Sequence changes in a nanobody designed against LolB

The target was the outer-membrane lipoprotein LolB from Comamonas.

Target sequence: MALQILNPDGSPQDSWSASFQLQGTPSAGQLDIFSPLGSQLALLHWSPDGAWLRQGSEETASDSLPALIERSLGTAVPIEAFFAWLQGHPLQAQGWHADLGQYTQGRISARRTDPLPQAQLKIILQPAP

Starting nanobody, numbered sequentially rather than by an antibody scheme: EVQLVESGGGLVQPGGSLRLSCAASGFTDDDYVTAWFRQAPGKEREGVSGISNDDGVTYYADSVKGRFTISSDNAKNTVYLQMNSLRPEDTAVYYCARVRLGVSTSGDRNLFDYWGKGTLVTVSS

Predicted starting complex, target first:
């Protein structure tokens, strides 16, 4: 997955790339995040009882899964929409819109146009659906 | 046929420098990271440095920051690793890899699609 925060002219302000392992559902699941070099960057775990983020030896508990997602990814991404996009459903949430035109090839593009700054996600499903 | 070919390895004294090259051919995808890995005898393969083809963002392992520099020449389809201030612990076979950074729901952690054959770097007095 690649994420970009965009300047007003559409150029990248900040860019970030990682590999993800995602398990579970929006209400209870786990997200394991790996650097392009293969090292674990973060482990996010959530359930109806709460959410937890582990980064190295540090562990953070929170009532807010969205806050932990923003801390680990650098921007807010709605977890329900993310799960829907991976299943081929163009759920729109919190200013995010997904382009699923290449979904059968395992490619998803999503963009947040509001709030500013704009953000863009490029997702590669492995394996492709 | 997709290929990654490493070159530039050799024997060098501590404090010396080498430049590794990774030449790519047969790739059709735009969204990838080219990364260098190394494996010393008796150790697991570890990530060294990477560069994104899309935006030029660079990545470094803590052990090489400030000493190694990754760069790309997209016209030649080649990625370079400049290794300065080399130490005996940098001795390893260095591999070039192409990485598609995906999302997996199957629990499979295969992050790297293509690997080169490796080039040996020996740092010894």
């Amino acid at each position: 997955m690649a994420l970009q925060i965009l300047n007003p002219d559409g150029s990248p302000q900040d860019s970030w790339s990682a590999s993800f392992q995602l398990q579970g559902t929006p209400s209870a699941g786990q997200l394991d995040i790996f650097s392009p070099l293969g090292s674990q960057l973060a482990l996010l775990h959530w359930s109806p009882d709460g959410a937890w983020l582990r980064q190295g030896s540090e562990e953070t508990a929170s009532d807010s899964l969205p806050a932990l997602i923003e801390r680990s990814l650098g921007t807010a991404v709605p977890i329900e929409a993310f799960f829907a996009w991976l299943q081929g459903h163009p759920l729109q949430a919190q200013g995010w819109h997904a382009d699923l035109g290449q979904y059968t090839q395992g490619r998803i593009s999503a963009r947040r146009t509001d709030p500013l700054p704009q953000a863009q996600l490029k997702i590669i499903l492995q394996p492709a659906p | 046929e997709v290929q990654l070919v490493e070159s530039g390895g050799g024997l060098v004294q501590p404090g010396g420098s080498l430049r590794l090259s990774c030449a790519a051919s047969g790739f059709t995808d735009d969204d990838y990271v080219t990364a260098w890995f190394r494996q010393a005898p008796g150790k697991e393969r570890e990530g060294v440095s990477g560069i994104s083809n899309d935006d030029g963002v660079t990545y470094y392992a803590d052990s090489v920051k400030g000493r190694f520099t990754i760069s790309s020449d997209n016209a030649k389809n080649t990625v370079y690793l400049q290794m300065n201030s080399l130490r005996p612990e940098d001795t390893a076979v260095y591999y070039c890899a192409r990485v598609r950074l995906g999302v997996s729901t199957s629990g499979d952690r295969n992050l790297f699609d293509y690997w080169g054959k490796g080039t040996l770097v020996t740092v010894s007095s």

Every structure and binding outcome here came from computation, not from experiment.

1. G107Y and F112Y, both in the binder's CDR3 loop, ranked worse than the starting sequence, which remained the template. Binder G107 had only grazed target Q21 and Q23, whereas the tyrosine lay against target F34 and made a backbone hydrogen bond to Q21. Binder position 112 stayed peripheral, and framework residue F37 lost its contact with target L37. The new ring may have gained contact at the expense of the fit elsewhere.

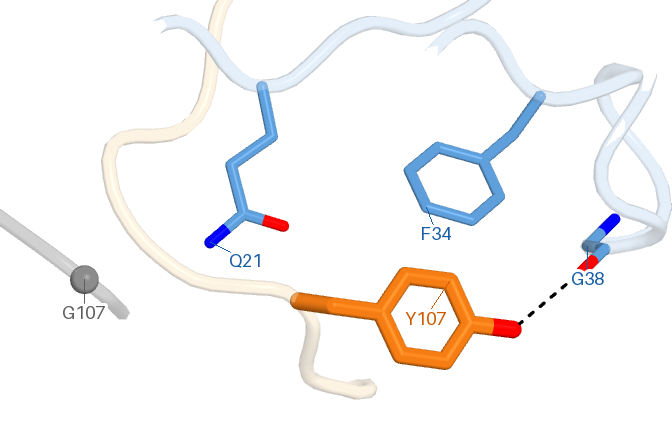
G107Y near target Q21, F34 and G38, with the old binder overlaid on the new pose, the old side chain gray, the new one orange and target residues blue. Only one of the repeated predictions is pictured each time, with dashes for its possible hydrogen bonds; the text follows the consensus of the predictions, so the two can differ.

2. With D31W in CDR1 and Y59F in CDR2, predicted affinity decreased. The tryptophan traded a salt bridge with target R107 for packing along target K122, I123 and I124. Binder F59 still met target P36 and L37 but, lacking a hydroxyl, could not hydrogen-bond to the backbone of target S17. The extra nonpolar contact apparently did not repay the lost polar interactions.

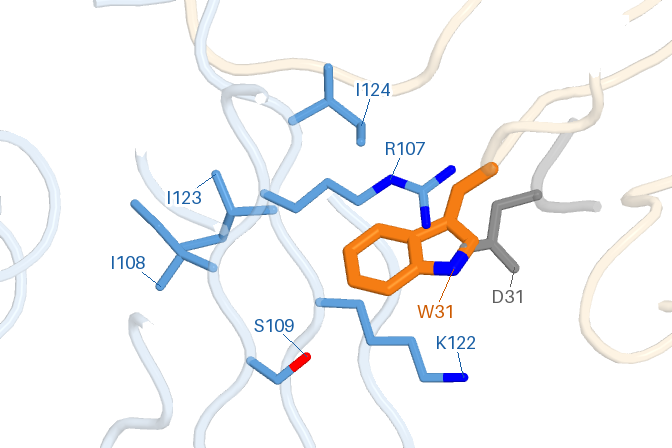
D31W with target R107, K122, I123 and I124.

3. G50S, T105N and F112L made the modelled interaction weaker. All three binder positions had touched the target only lightly, and L112 no longer held any steady contact. Nearby packing shifted, with binder V33 leaving target P36 and binder V57 reaching target W16. These mixed changes did not clearly explain the decline.

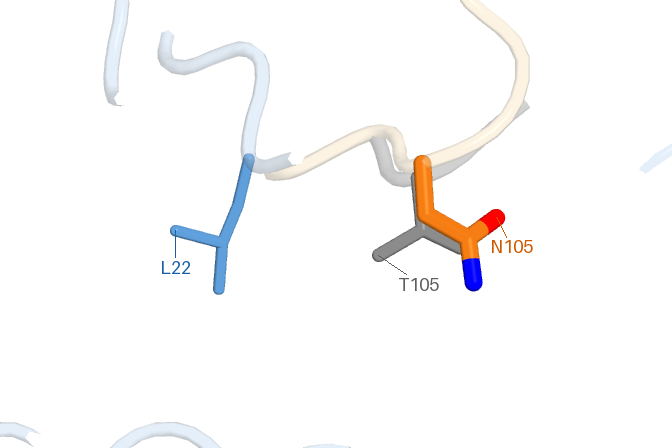
T105N beside target L22.

4. The design carrying L101Y and G102S ranked far worse, and it could not be placed reliably on LolB. In the template, these CDR3 residues made main-chain hydrogen bonds with target M1 and F20 respectively, while the leucine nestled against target S17, A18 and P36. Larger side chains may not have fitted where the two backbones came so close.

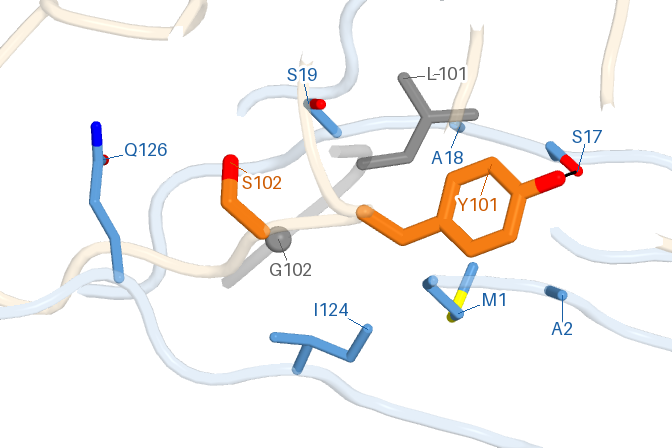
L101Y and G102S among target M1, S17, A18, S19 and Q126.

5. Predicted affinity was far lower with V99T, S106P and G107W in CDR3. The original residues had merely brushed target P36, P127, Q21 and Q23, so their contacts did not explain why no dependable binding arrangement emerged. Adding a rigid proline and removing a flexible glycine could have disturbed the loop's shape.

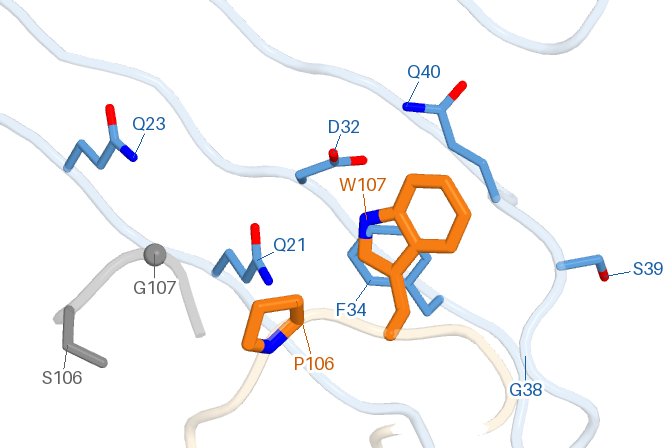
G107W and S106P overlaid on the template's pose, near target Q21, Q23 and F34.

6. With D108E and D113Y in CDR3, predicted affinity increased, and this design became the template. Binder E108 skimmed target Q21 as the aspartate had, while Y113 lightly reached target G38 from a position with no steady contact before. The larger changes were indirect: binder R100 and L111 engaged target Q126, and binder F112 settled against target S19, although the salt bridge from binder D54 to target K122 disappeared. The benefit may have come from reseating the loop, and neither substitution could be credited alone.

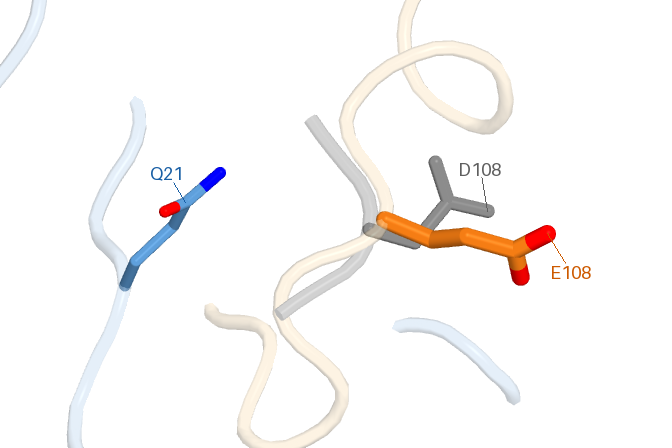
D108E beside target Q21.

7. G50F with L101V was expected to give a weaker binder than the new template. The phenylalanine pressed against target P36 and L37, where glycine had made almost no contact. The valine kept target P36 and picked up S19 and Q126, but gave up the leucine's contacts with S17 and A18 and its main-chain bond to M1. A shorter, beta-branched side chain may have suited this spot less well, or F50 may have displaced binder Y59, which lost contact with target P36.

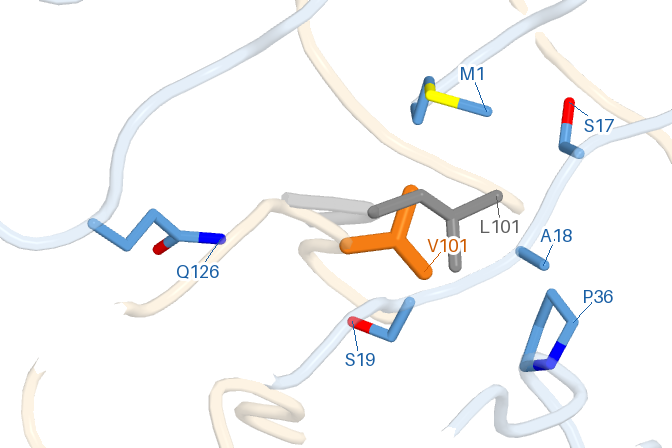
L101V with target M1, S17, A18, S19, P36 and Q126.

8. After G50I and R109S, the modelled interaction became much weaker, with no trustworthy placement of the binder. Binder R109 had stretched across target Q21 and F34 and hydrogen-bonded to the backbone of G38. Serine was probably too short to do the same, though crowding from isoleucine at binder position 50 was another possible cause.

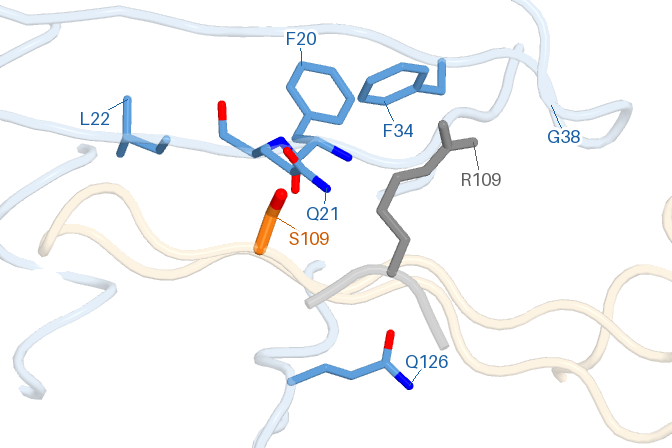
R109S overlaid on the template's pose, near target Q21, F34 and G38.

9. Y59Q and L111F left predicted affinity about the same, so the template was kept. The glutamine only grazed target P36 and L37, where the tyrosine ring had rested. Binder F111 lay against target Q126 and P127, without the leucine's backbone bond to Q126. Elsewhere, binder Y113 gained a hydrogen bond to the backbone of target P36, while binder D29 lost its salt bridge with target R107. Gains and losses seemed to cancel.

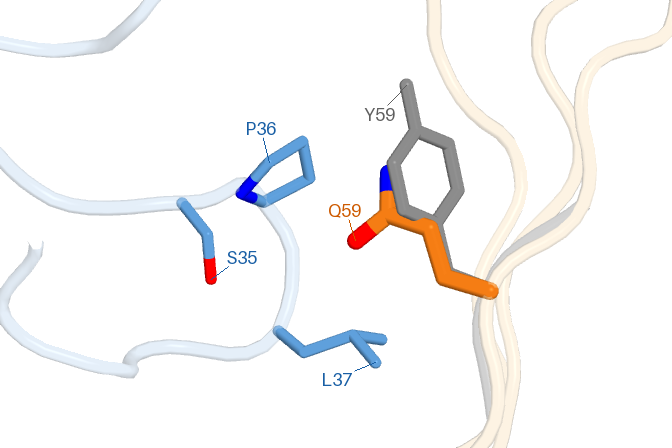
Y59Q near target S35, P36 and L37, with the old binder overlaid on the new pose.

10. The CDR1 substitutions D29T and A35G ranked far worse and left the binding geometry uncertain. Neutral threonine could not replace the salt bridge from binder D29 to target R107, yet design 9 had lost that bridge at no net cost. Binder A35 had scarcely met target L37, so any harm from the glycine may have come through loosening the nanobody's own structure.

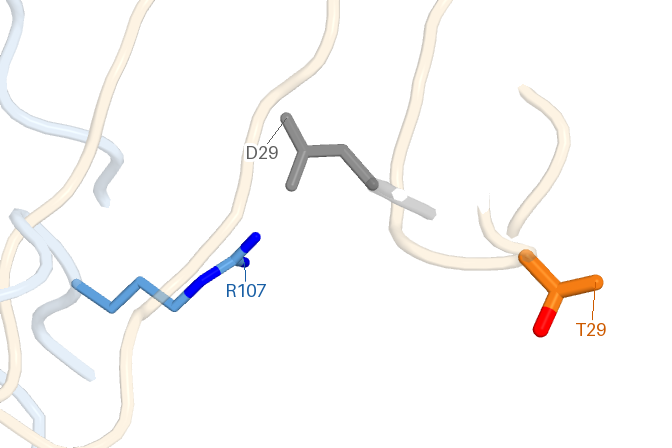
D29T overlaid on the template's pose, beside target R107.

11. V33K, G102N and S104T lowered predicted affinity sharply, and no convincing complex was found. Binder V33 had rested against target P36, a nonpolar partner poorly matched to a charged lysine. Binder G102 and S104 had paired with the target backbone at F20, and S104 also at L22. Extra bulk might have disrupted that pairing, but the three effects could not be separated.

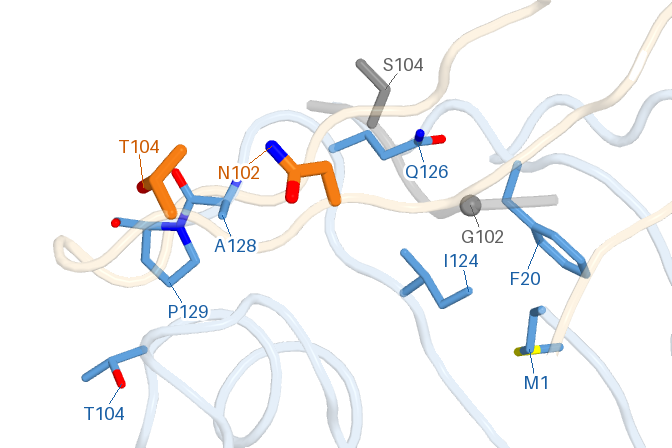
G102N and S104T overlaid on the template's pose, near target M1, F20, I124 and Q126.

12. The design with G50L, Y59M and G102H was expected to be a far weaker binder, and its position on LolB was unresolved. The first two substitutions reshaped the binder surface facing target P36 and L37. The third put a ring where glycine had bonded to the main chain of target F20. Serine and asparagine at binder position 102 had accompanied the same outcome, suggesting a need for glycine's small size or backbone freedom.

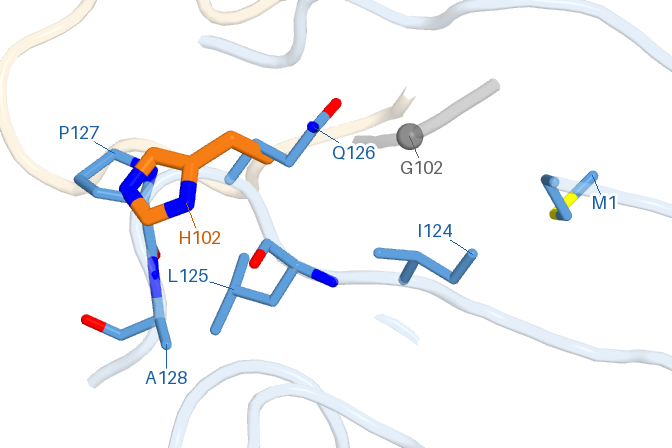
G102H overlaid on the template's pose, near target M1, I124, L125 and Q126.

13. Combining D55N, R100L and S104T made the modelled interaction far weaker. Binder N55 lost the aspartate's hydrogen bond to target S15. The leucine removed a positive charge close to target R107 and made a backbone bond to target Q126, but forfeited the arginine's packing against I124 and Q126. Binder T104 kept the main-chain pairing with target F20 and L22 and touched Q21, yet lost the serine's bond to the Q126 backbone. Those losses presumably outweighed any relief from charge repulsion.

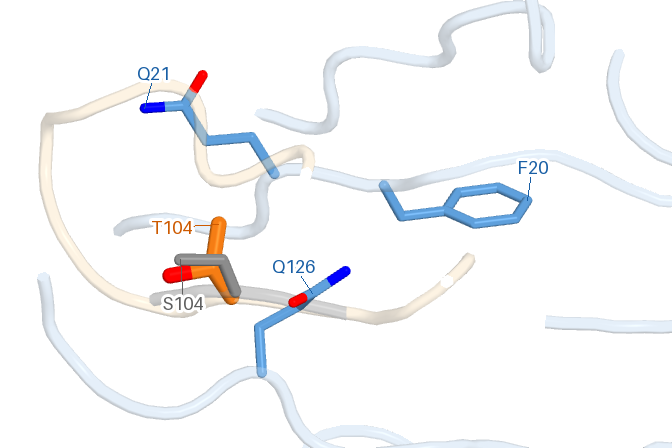
S104T with target F20, Q21 and Q126.

14. D54Y, N110V and F112N ranked better, and all three were carried into the template. Binder D54 had hardly reached target K122, whereas the tyrosine lay against both A2 and K122. Binder position 110, previously without a steady partner, now tucked a valine against target S19, F20 and F34 and made a backbone hydrogen bond to S19, while binder R109 withdrew from target Q21 and F34. Binder N112 exchanged packing at target S19 and Q126 for a hydrogen bond to Q126. Placing valine by aromatic rings and an amide by a glutamine plausibly improved the chemical match.

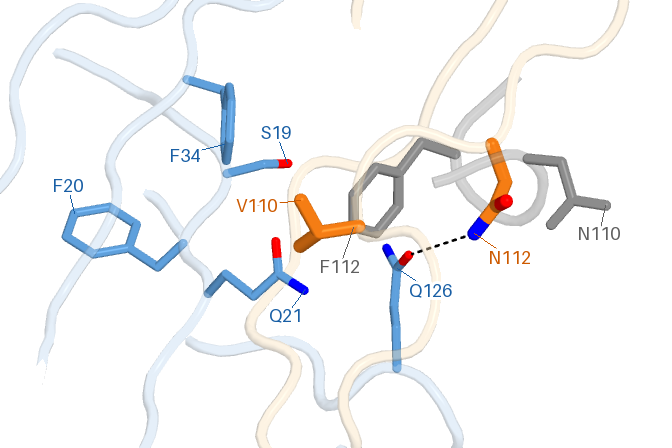
N110V and F112N near target S19, F20, F34 and Q126, with the old binder overlaid on the new pose.

15. With Y54W, D55E and Y113N, predicted affinity was far lower than for the updated template. The tryptophan kept target A2 but lost K122, and the longer glutamate moved its hydrogen bond from target S15 to Q4. Binder Y113 had by now been bonding to the target backbone at P36 and G38, whereas the shorter asparagine made no lasting contact. Binder D29 and D31 also lost their salt bridges to target R107, and a new one from binder D30 apparently did not compensate.

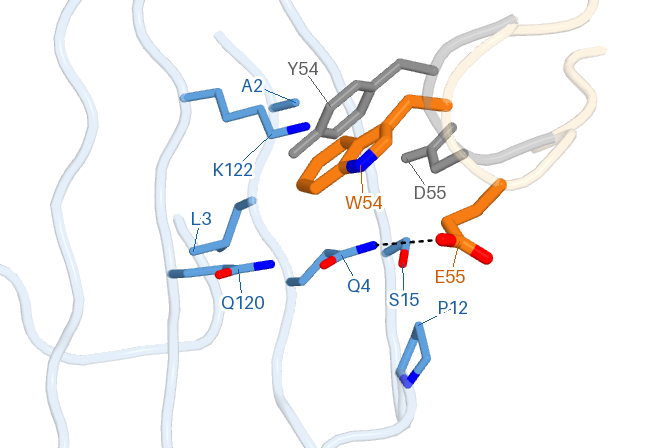
Y54W and D55E among target A2, Q4, P12, S15 and K122.

16. A35Y, L101N and Y113Q ranked far worse, giving no reliable model of the complex. A polar amide replaced the binder leucine that had fitted against target S17, A18 and P36, and glutamine replaced the tyrosine bonded to target P36 and G38. Either could have weakened the hold on that target loop, while a bulky ring at binder position 35 may have crowded its neighbours.

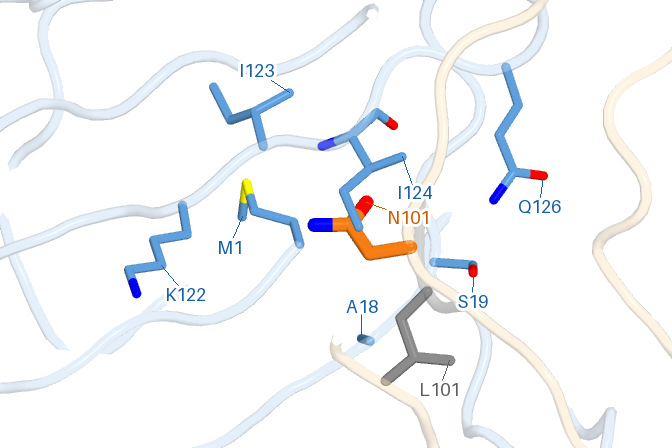
L101N overlaid on the template's pose, near target M1, A18, S19 and I124.

Design 14 was the best overall. It carried D54Y, D108E, N110V, F112N and D113Y, ranked far better than the starting nanobody and had a confidently predicted interface.

Final sequence: EVQLVESGGGLVQPGGSLRLSCAASGFTDDDYVTAWFRQAPGKEREGVSGISNYDGVTYYADSVKGRFTISSDNAKNTVYLQMNSLRPEDTAVYYCARVRLGVSTSGERVLNYYWGKGTLVTVSS

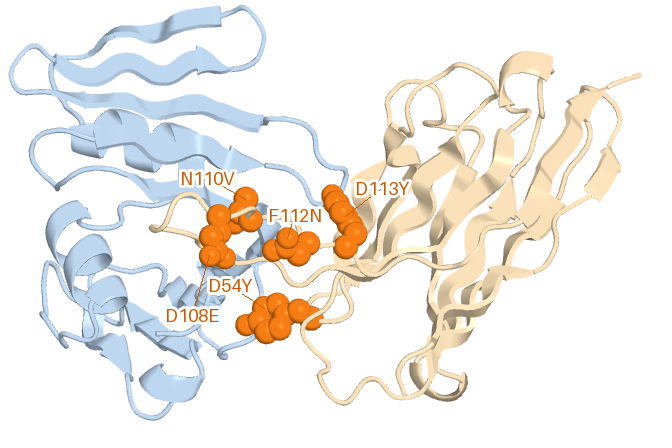
The whole final complex, with LolB pale blue, the binder pale orange and side chains that differ from the start shown as orange spheres.

Against LolB, the predictions favored a CDR3 that paired its backbone with the target's. Binder L101, G102, V103 and S104 formed this core, bonding to target M1, F20, L22, I124 and Q126, with V103 set among the nonpolar target residues F20, L86 and I123. Further along the loop, the preferred combination put hydrophobic V110 and L111 against target S19 and F34, polar N112 by target Q126, E108 by target P127, and Y113 within hydrogen-bonding reach of target P36 and G38.

Around that core, the favored binder offered acidic D29 and D31 to target R107, aromatic Y54 to target A2 and K122, and a short hydrogen-bonding D55 to target S15. Binder V33, F37 and Y59 covered target P36 and L37 with nonpolar surface.

Because substitutions always came in groups, the cautions are inferences. Every design that replaced binder G50, L101, G102, S104 or G107 ranked lower, as did both that removed Y113. The predictions favored keeping those glycines, leaving binder residues 101 to 104 intact and adding contacts from the loosely engaged positions at 54 and late in CDR3.